# Substitutions in a minibinder against ribosomal protein bS6m

The target is the small ribosomal subunit protein bS6m from Neognathae.

Target sequence: MPRYELALILKAMQRPETAAVLKRTVEALMERGAIVRNLENLGERALPYKISKHNHRHRRGGYFLVDLEGPPSIVSTMMDHLGRDIDIIRRAFIKYPVSKTEECSGIVPVNCEDKLIPKKK

Starting binder: GIKELRKMLDKFFKYVYNLFKENNLKISEELIKYLNKQFERMIKQYKKEVKRIKKKGKSKKSERKVLRKVEQKLLIILVKILRLVKRANQ

Computed backbone of the complex, before any changes:
């Protein structure tokens, strides 16, 4: 099965509400045949600009990455599903690299990532 | 419009700069070059799509969709940068 990363920006909420959104998102992925490999919390931070979703302007969001395997059809169906969720500001599927060329020419190449990470202090 | 796109790109760059500063990290010259190249590509793509939309007589709503595609690409870049920053602080 193809491997994806699902990037999520959730509206800023209390911990139980955030957990509920993540739980139902994972359940929806599994219902559509996905295997969820990992969920990474990247923290709550200000947005780079105000984002309007569901008639609300958001200034902050919770950032998450979901590592999953699933059929290709999951991308379109989950994009529609997540788009209707009022607690999800933005979502994007990132196809896991299937070739060196895509990995090197992606948004942030793996080799460039190692060079882009400065040492502490 | 193009002015809104340029404002969004400027805000994004300032955000990334402040993100690295807040984490006591120095933004590398390579990342700056990468971001500038991506911004140039986004501007060219936006202009090309808007020209095509006007040629077909489509509405301003279609232009907003093009701008949202750029926003989507920026958010993907942001998420990847956040992961880089998190790993640098481990």

All structures and binding effects here are computed predictions, not measurements.

## p.Tyr34Glu and p.Ala88Ile

Binder Tyr34 hydrogen-bonds to the backbone of target Gly106, Ile107 and Val108, while binder Ala88 grazes the target's tail. Is this mutant a predicted gain, loss or neutral change?

Result: Neutral, so the starting design remains the parent. Glu34 gives up those bonds, and Ile88 packs against target Pro118 and Lys120. Either the bonds matter little or the new packing offsets them.

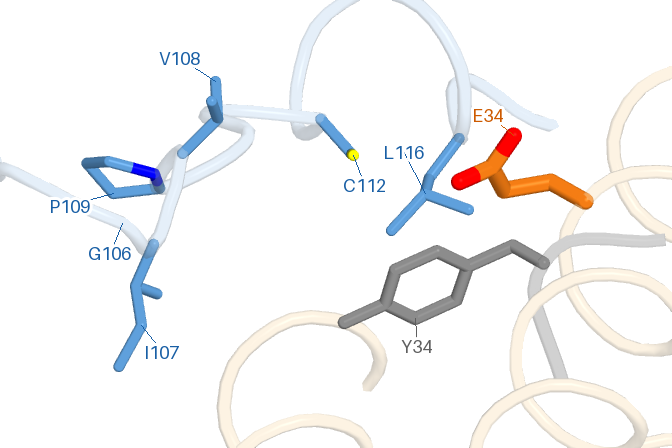
p.Tyr34Glu near target Gly106 to Pro109, with the old side chain gray, the new one orange and target residues blue. Throughout, dashed lines are the polar contacts of just the one model drawn; some don't hold up in repeat predictions, and the text doesn't count them.

## p.Leu75Lys, p.Ile76Met, p.Arg83Gln and p.Lys86Glu

On the binder's third helix, Leu75 touches target Ile9, Ile51 and Arg90, and Ile76 touches target Ala92, Ile94 and Ile107. Binder Arg83 and Lys86 form salt bridges with target Glu5 and Glu40, respectively. Do these substitutions impair predicted binding?

Result: Yes, severely, and the parent stays. No reliable pose emerges. Putting charge into a hydrophobic patch while removing salt bridges could explain this, though no single substitution can be blamed.

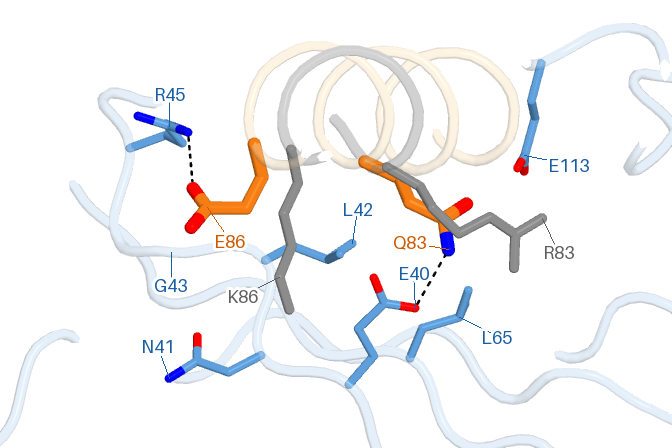
p.Arg83Gln and p.Lys86Glu with target Glu40, Leu65 and Glu113.

## p.Glu22Lys and p.Leu25Ile

Binder Glu22, on the first helix, pairs with target Arg45, and the binder's loop residue Leu25 rests on target Pro118. Is the modelled effect favourable or unfavourable?

Result: Neither, and the parent is kept. Lys22 has no lasting partner, and Ile25 only brushes target Ile117. The lost salt bridge seems dispensable.

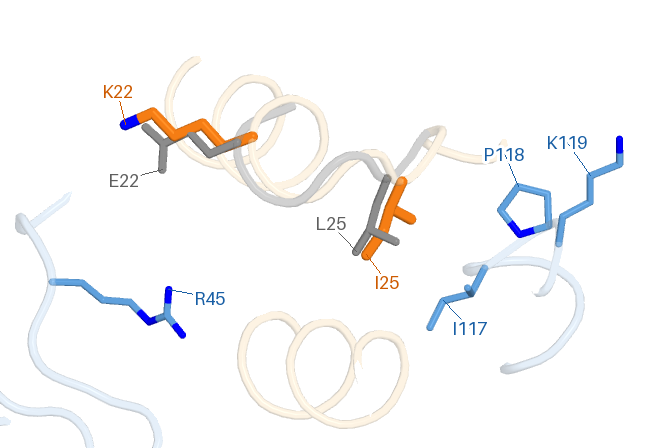
p.Leu25Ile and p.Glu22Lys with target Arg45, Ile117 and Pro118.

## p.Leu25Val and p.Tyr34Ile

Branched side chains replace binder Leu25, on target Pro118, and binder Tyr34, against target Ile107 and Val108. Is the mutant predicted to hold on as well as before?

Result: Yes, about as well, and the parent stands. Val25 grazes target Ile117, Ile34 meets target Leu116, and binder Gln38 now packs on target Ile107, perhaps covering for the tyrosine.

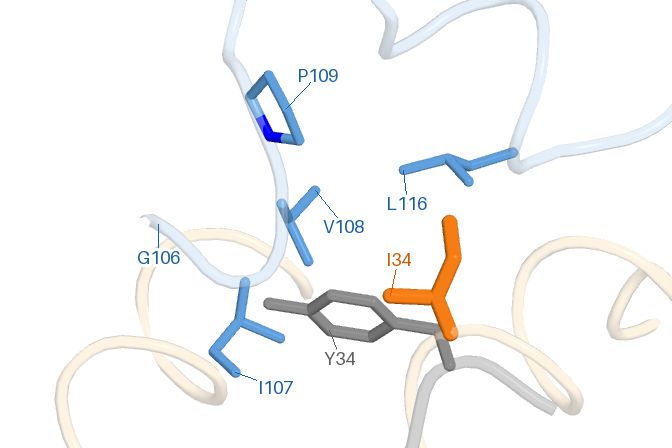
p.Tyr34Ile with target Ile107, Val108 and Leu116.

## p.Glu22Lys, p.Leu31Lys, p.Leu82Trp and p.Leu84Glu

Binder Glu22 pairs with target Arg45, and binder Leu31 skims target Leu116. Binder Leu82 sits against target Leu42, Arg45 and Tyr63, and binder Leu84 against target Glu113, Leu116 and Ile117. Would you expect a looser hold?

Result: Yes, the predicted hold is far looser, with no dependable pose, and the mutant is dropped. Lys22 was tolerated earlier, so suspicion falls on the others: tryptophan may crowd its site, and the new charges replace hydrophobic packing, with Glu84 beside an acidic target residue.

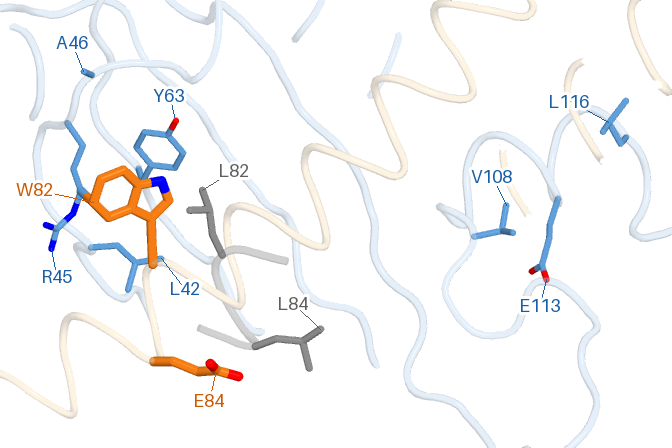
p.Leu82Trp and p.Leu84Glu with target Leu42, Tyr63, Glu113 and Leu116.

## p.Phe12Lys, p.Tyr15Leu and p.Leu19Arg

On the binder's first helix, Phe12 touches target Pro48 and Leu19 touches target Arg45. Binder Tyr15 covers target Ala46 to Pro48, hydrogen-bonding to the Ala46 backbone. Does the prediction show a gain, a loss or no change?

Result: A large loss, leaving the parent in place. The pose shifts, and none of the new residues keeps a stable contact. The helix probably needs some of this packing to stay seated.

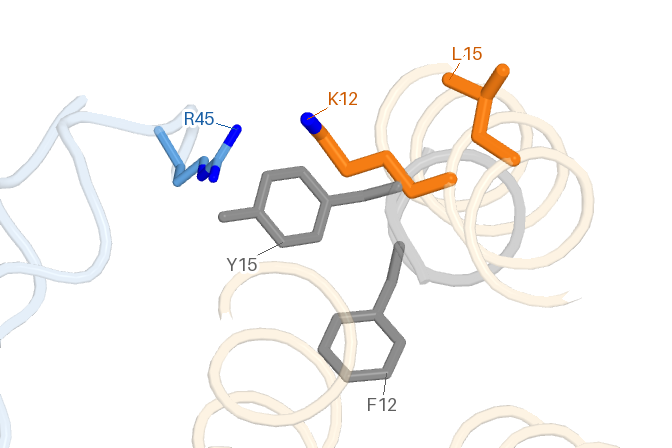
p.Tyr15Leu and p.Phe12Lys with target Arg45, the old binder laid onto the new pose.

## p.Tyr34Trp and p.Glu71Thr

Binder Tyr34 bonds to the target's Gly106 to Val108 loop. Binder Glu71 lies against target Tyr49 and forms a salt bridge with target Arg90. Is modelled binding impaired?

Result: No, it is left intact, and the parent continues. Trp34 packs on target Ile107. The Thr71 backbone hydrogen-bonds to target Tyr49, which binder Leu74 now also touches, possibly compensating for the salt bridge.

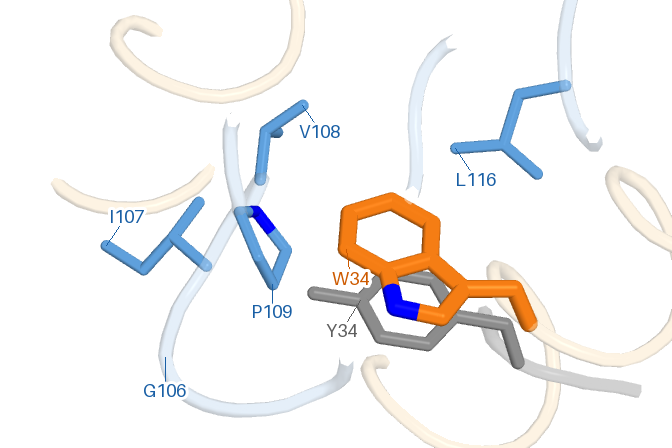
p.Tyr34Trp with target Gly106, Ile107 and Val108.

## p.Tyr34Leu and p.Gln72Asn

Binder Tyr34 bonds to the backbone around target Ile107, and binder Gln72 to that of target Arg91. Is shortening both predicted to be favourable or unfavourable?

Result: Favourable, and this mutant becomes the parent. Leu34 packs on target Pro109, Asn72 grazes target Arg90, and binder Gln38 and Lys73 settle against target Ile107. Better packing along that loop may outweigh the lost hydrogen bonds, but neither substitution is tested alone.

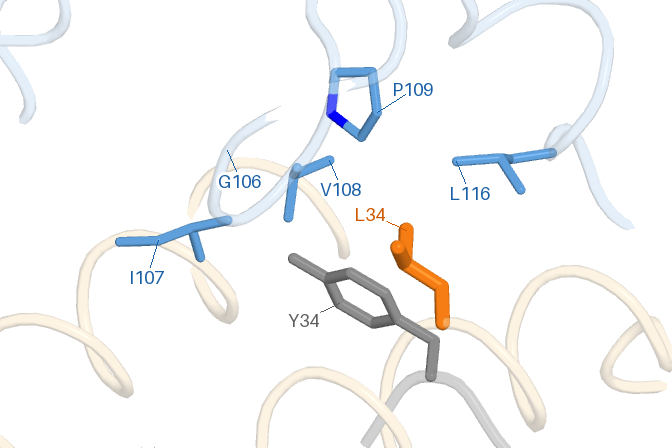
p.Tyr34Leu with target Ile107, Val108 and Pro109.

## p.Tyr15Phe, p.Phe20Trp and p.Val79Met

Binder Tyr15 bonds to the backbone of target Ala46, binder Phe20 touches target Pro118, and binder Val79 faces Ala7 and Leu65 on the target's strands. Does the modelled mutant hold on as well as its parent?

Result: No, far less well, and it is discarded. Phe15 keeps its packing but loses the hydrogen bond, and Trp20 stays on target Pro118. Met79 spreads to target Leu8, Ile9, Leu42 and Tyr63, while binder Leu75 leaves target Pro48 and Ile51. Despite touching more, methionine may prop the helix away.

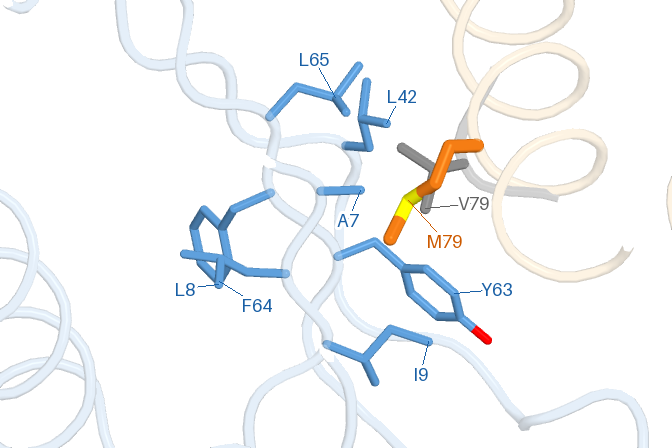
p.Val79Met with target Ala7, Ile9, Leu42, Tyr63 and Leu65.

## p.Tyr15Trp and p.Leu78His

Binder Tyr15 and Leu78 both touch target Pro48. The former also bonds to the backbone of target Ala46, and the latter meets target Tyr63. Would you expect these substitutions to loosen the hold?

Result: No, they tighten it in the prediction, giving a new parent. Trp15 retains the backbone bond and packs on target Arg45, Pro48 and Tyr63. His78 keeps leucine's packing and adds hydrogen bonds to target Tyr49 and Tyr63. This site appears to suit rings that can also hydrogen-bond.

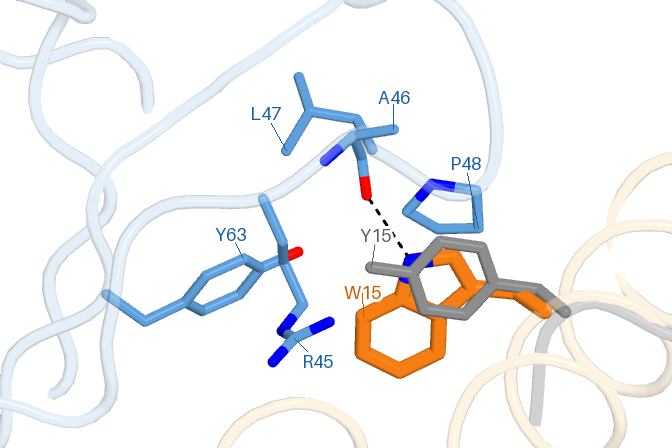
p.Tyr15Trp with target Arg45, Ala46, Pro48 and Tyr63.

## p.Glu22Asp and p.Arg83Tyr

In this parent, binder Glu22 has no steady partner, while binder Arg83 forms salt bridges with target Glu5 and Glu113. Is this a computed gain, loss or neutral change?

Result: A large loss, so the parent stays. Asp22 pairs with target Arg45, but Tyr83 merely brushes target Leu42 and Glu113, and binder His78 loses its bond to target Tyr49. Removing the positive charge between the glutamates is the likelier cause.

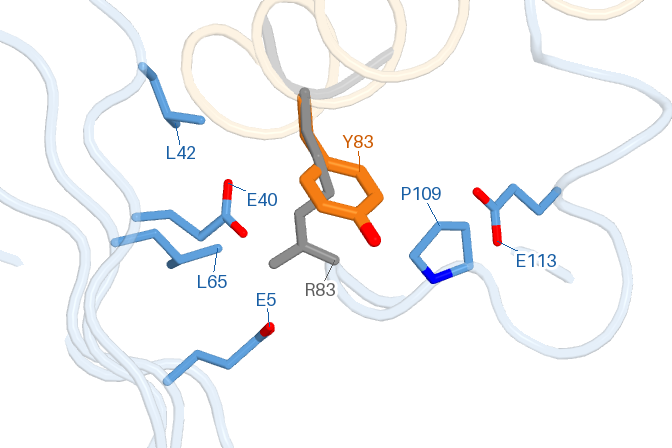
p.Arg83Tyr with target Glu5, Leu42 and Glu113.

## p.Lys26Trp and p.Leu82Tyr

Binder Lys26, in a loop, shares a backbone hydrogen bond with target Lys119. Binder Leu82 nestles against target Leu42, Arg45 and Tyr63. Do aromatic replacements impair predicted binding?

Result: Yes, greatly, and neither is kept. Trp26 adds packing on target Lys119 and Lys121, and Tyr82 bonds to the backbone of target Leu42 and Glu44. However, binder Met8 and His78 lose their respective packing and hydrogen bond with target Tyr49. As with tryptophan earlier, a large ring at binder position 82 may disturb the fit.

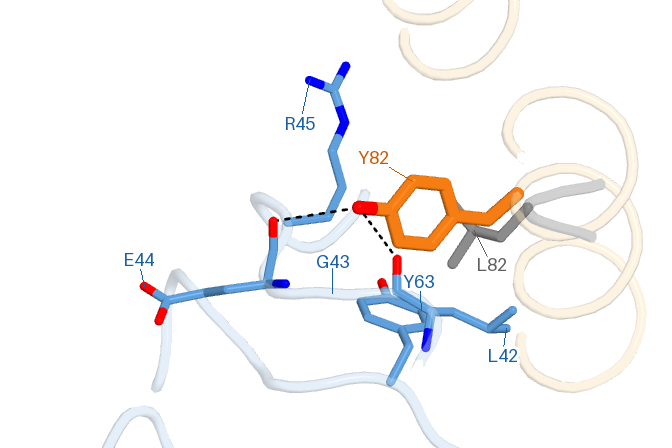
p.Leu82Tyr with target Leu42, Glu44, Arg45 and Tyr63.

## p.Glu71Gln, p.Asn72Trp and p.Asn89Trp

Binder Glu71 contacts target Tyr49 and Arg90, binder Asn72 grazes target Ala92, and binder Asn89 hydrogen-bonds to target Lys120. Is the computed effect favourable or unfavourable?

Result: Strongly unfavourable, with no trustworthy pose, and the parent remains. An earlier mutant tolerated losing the charge at binder position 71, so the bulky tryptophans are the more plausible cause.

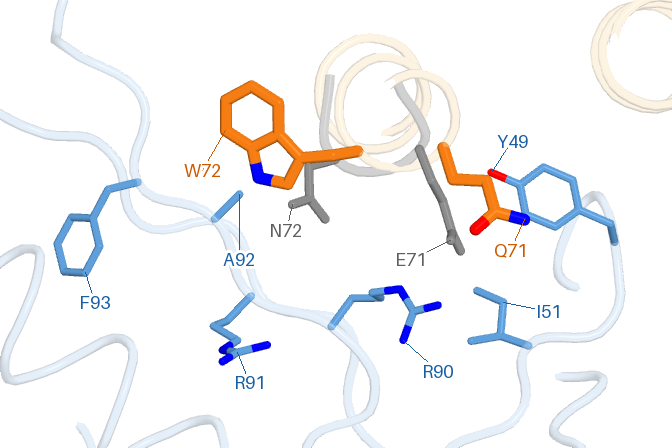
p.Glu71Gln and p.Asn72Trp with target Tyr49, Arg90 and Ala92.

## p.Phe12Leu and p.Arg83Phe

Binder Phe12 rests on target Pro48, and binder Arg83 bridges target Glu5 and Glu113. Is this mutant expected to hold on as well as before?

Result: No, it holds less well and is set aside. Leu12 still touches target Pro48. Phe83 packs on target Leu42 and Glu113 but cannot form salt bridges, and binder His78 again loses its bond to target Tyr49. This strengthens the case for arginine.

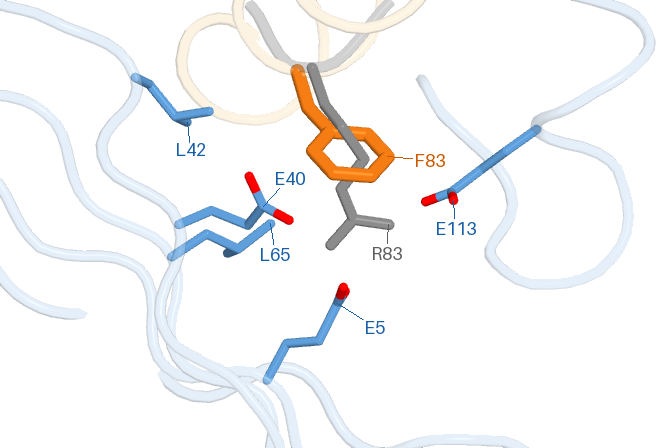
p.Arg83Phe with target Glu5, Leu42 and Glu113.

## p.Phe12Thr, p.Met42Ile, p.Ser62Asp and p.Lys80Tyr

Binder Phe12 touches target Pro48, while binder Met42 and Ser62 make no steady target contact. Binder Lys80 pairs with target Glu5 and Glu113 and touches target Val108. Would you expect the hold to loosen?

Result: No, the modelled hold tightens, and this becomes the parent. Thr12 skims target Pro48 and Tyr49, and the binder's Ile42 and Asp62 remain out of contact. Tyr80 packs on target Val108, Pro109 and Glu113. Its ring may supply the gain while binder Arg83 still serves the glutamates, although the effects are not separated.

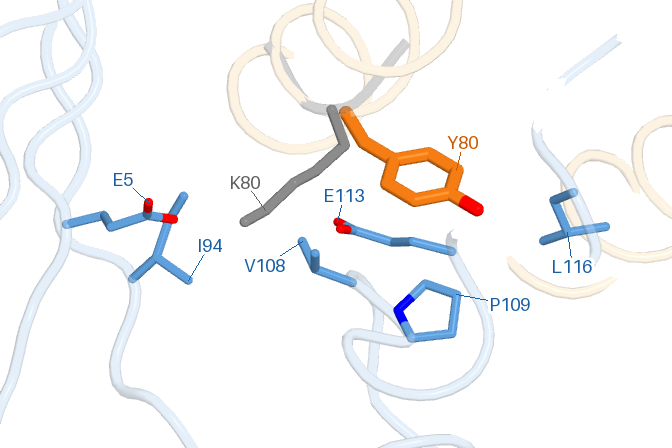
p.Lys80Tyr with target Glu5, Val108, Pro109 and Glu113.

## p.Lys11Ala and p.Lys73Met

Binder Lys11 leans on target Tyr49, and binder Lys73 on target Ile107. Is removing these charges a predicted gain, loss or neutral change?

Result: Neutral, so the parent is unchanged. Ala11 and Met73 keep the same partners, suggesting that neither contact depends on charge.

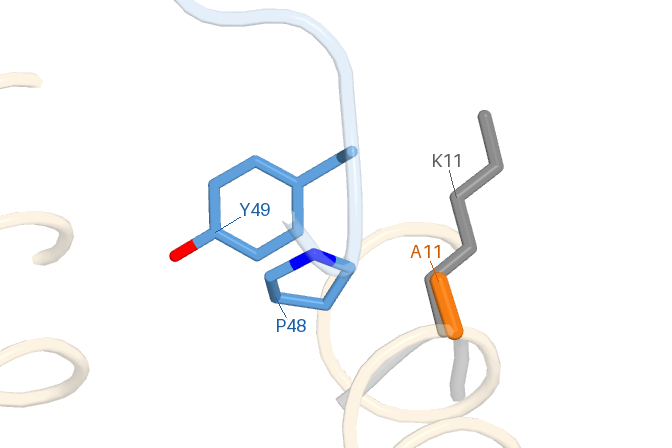
p.Lys11Ala with target Pro48 and Tyr49.

## p.Lys11Ala and p.Arg68Glu

Binder Lys11 touches target Tyr49, and binder Arg68 sits near the like-charged target Arg90. Does this pair impair computed binding?

Result: No, it is about the same, and the parent is retained. Ala11 still meets target Tyr49, while Glu68 finds no lasting partner. Any repulsion relieved was probably minor.

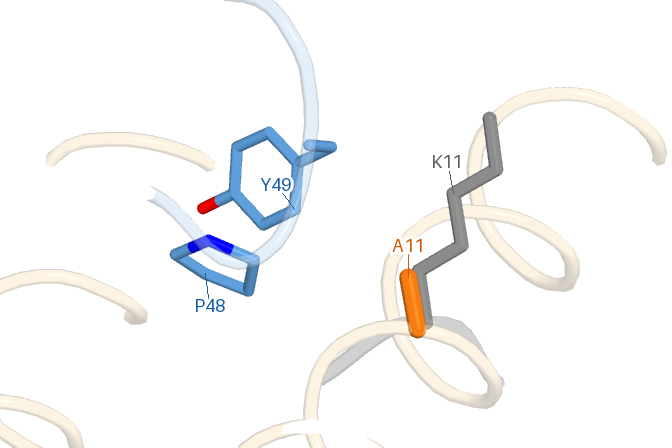
p.Lys11Ala beside target Pro48 and Tyr49.

## p.Lys73Met, p.Leu75Ala and p.Val79Ala

Binder Lys73 touches target Ile107. Binder Leu75 spans target Ala7, Ile9, Tyr63 and Arg90 to Ala92, and binder Val79 meets target Leu42 and Leu65. Is the predicted effect favourable or unfavourable?

Result: Favourable, and the mutant becomes the parent. Met73 has no steady contact, Ala75 touches target Ile9, and Ala79 touches target Leu65. Binder Glu71 now packs on target Arg90, and binder Asn72 bonds to the backbone of target Arg91. Since Met73 looked neutral earlier, the alanines probably help by letting the helix sit closer, consistent with the poor showing of mutants carrying the longer Lys75 or Met79.

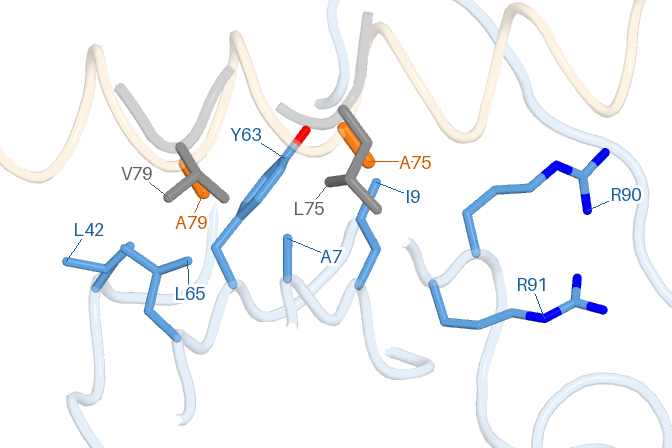
p.Leu75Ala and p.Val79Ala with target Ala7, Ile9, Leu65 and Arg91.

## p.Phe20Tyr and p.Leu31Met

Binder Phe20 rests on target Pro118, and binder Leu31 skims target Leu116. Is the mutant predicted to hold on as well as before?

Result: Yes, just as well, so the parent stands. Tyr20 keeps its partner and Met31 packs more fully on target Leu116, without evident benefit.

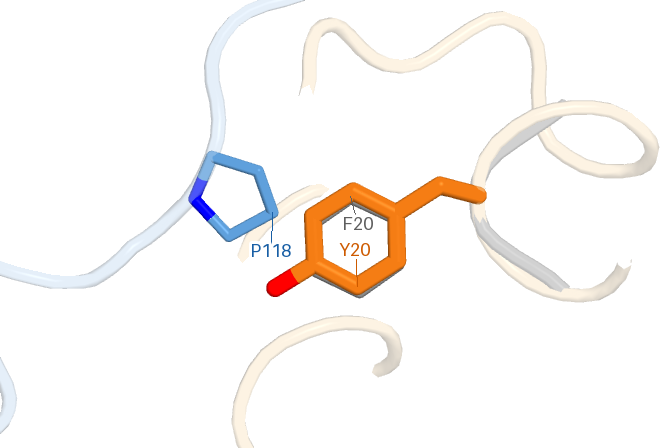
p.Phe20Tyr with target Pro118.

## What the target wants

The best design is the parent established by p.Lys73Met, p.Leu75Ala and p.Val79Ala. Its predicted binding is far better than the starting binder's, and its interface is modelled with confidence.

Final binder: GIKELRKMLDKTFKWVYNLFKENNLKISEELIKLLNKQFERIIKQYKKEVKRIKKKGKSKKDERKVLRKVENMLAIIHAYILRLVKRANQ

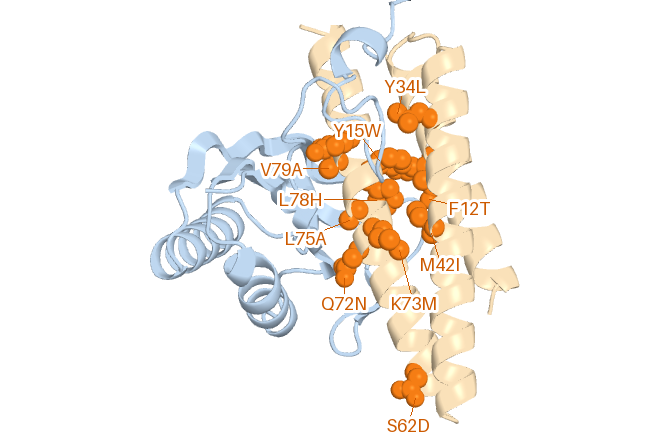
The final complex, with the target pale blue, the binder pale orange and side chains that differ from the start as orange spheres.

The predictions favor a third helix lying close against the target's strands, with small side chains at binder positions 75 and 79 facing target Ile9 and Leu65. Beside them, they favor hydrogen-bonding rings: binder Trp15 at the backbone of target Ala46, and binder His78 at target Tyr49 and Tyr63. Binder Tyr80 and Leu34 suit the loop around target Pro109, and leucines suit binder positions 82 and 84. Positive charge is favored at binder position 83, facing target Glu5 and Glu113, and binder Lys86 retains its pairing with target Glu40.

Although the evidence comes from combined substitutions, the predictions argue against replacing binder Arg83, adding bulk at binder positions 72, 79 or 82, and putting charge at 75 or 84. Binder positions 11, 22, 25, 34, 68 and 73 appear more forgiving. Extra contacts are not enough in these models when they come at the expense of the central fit.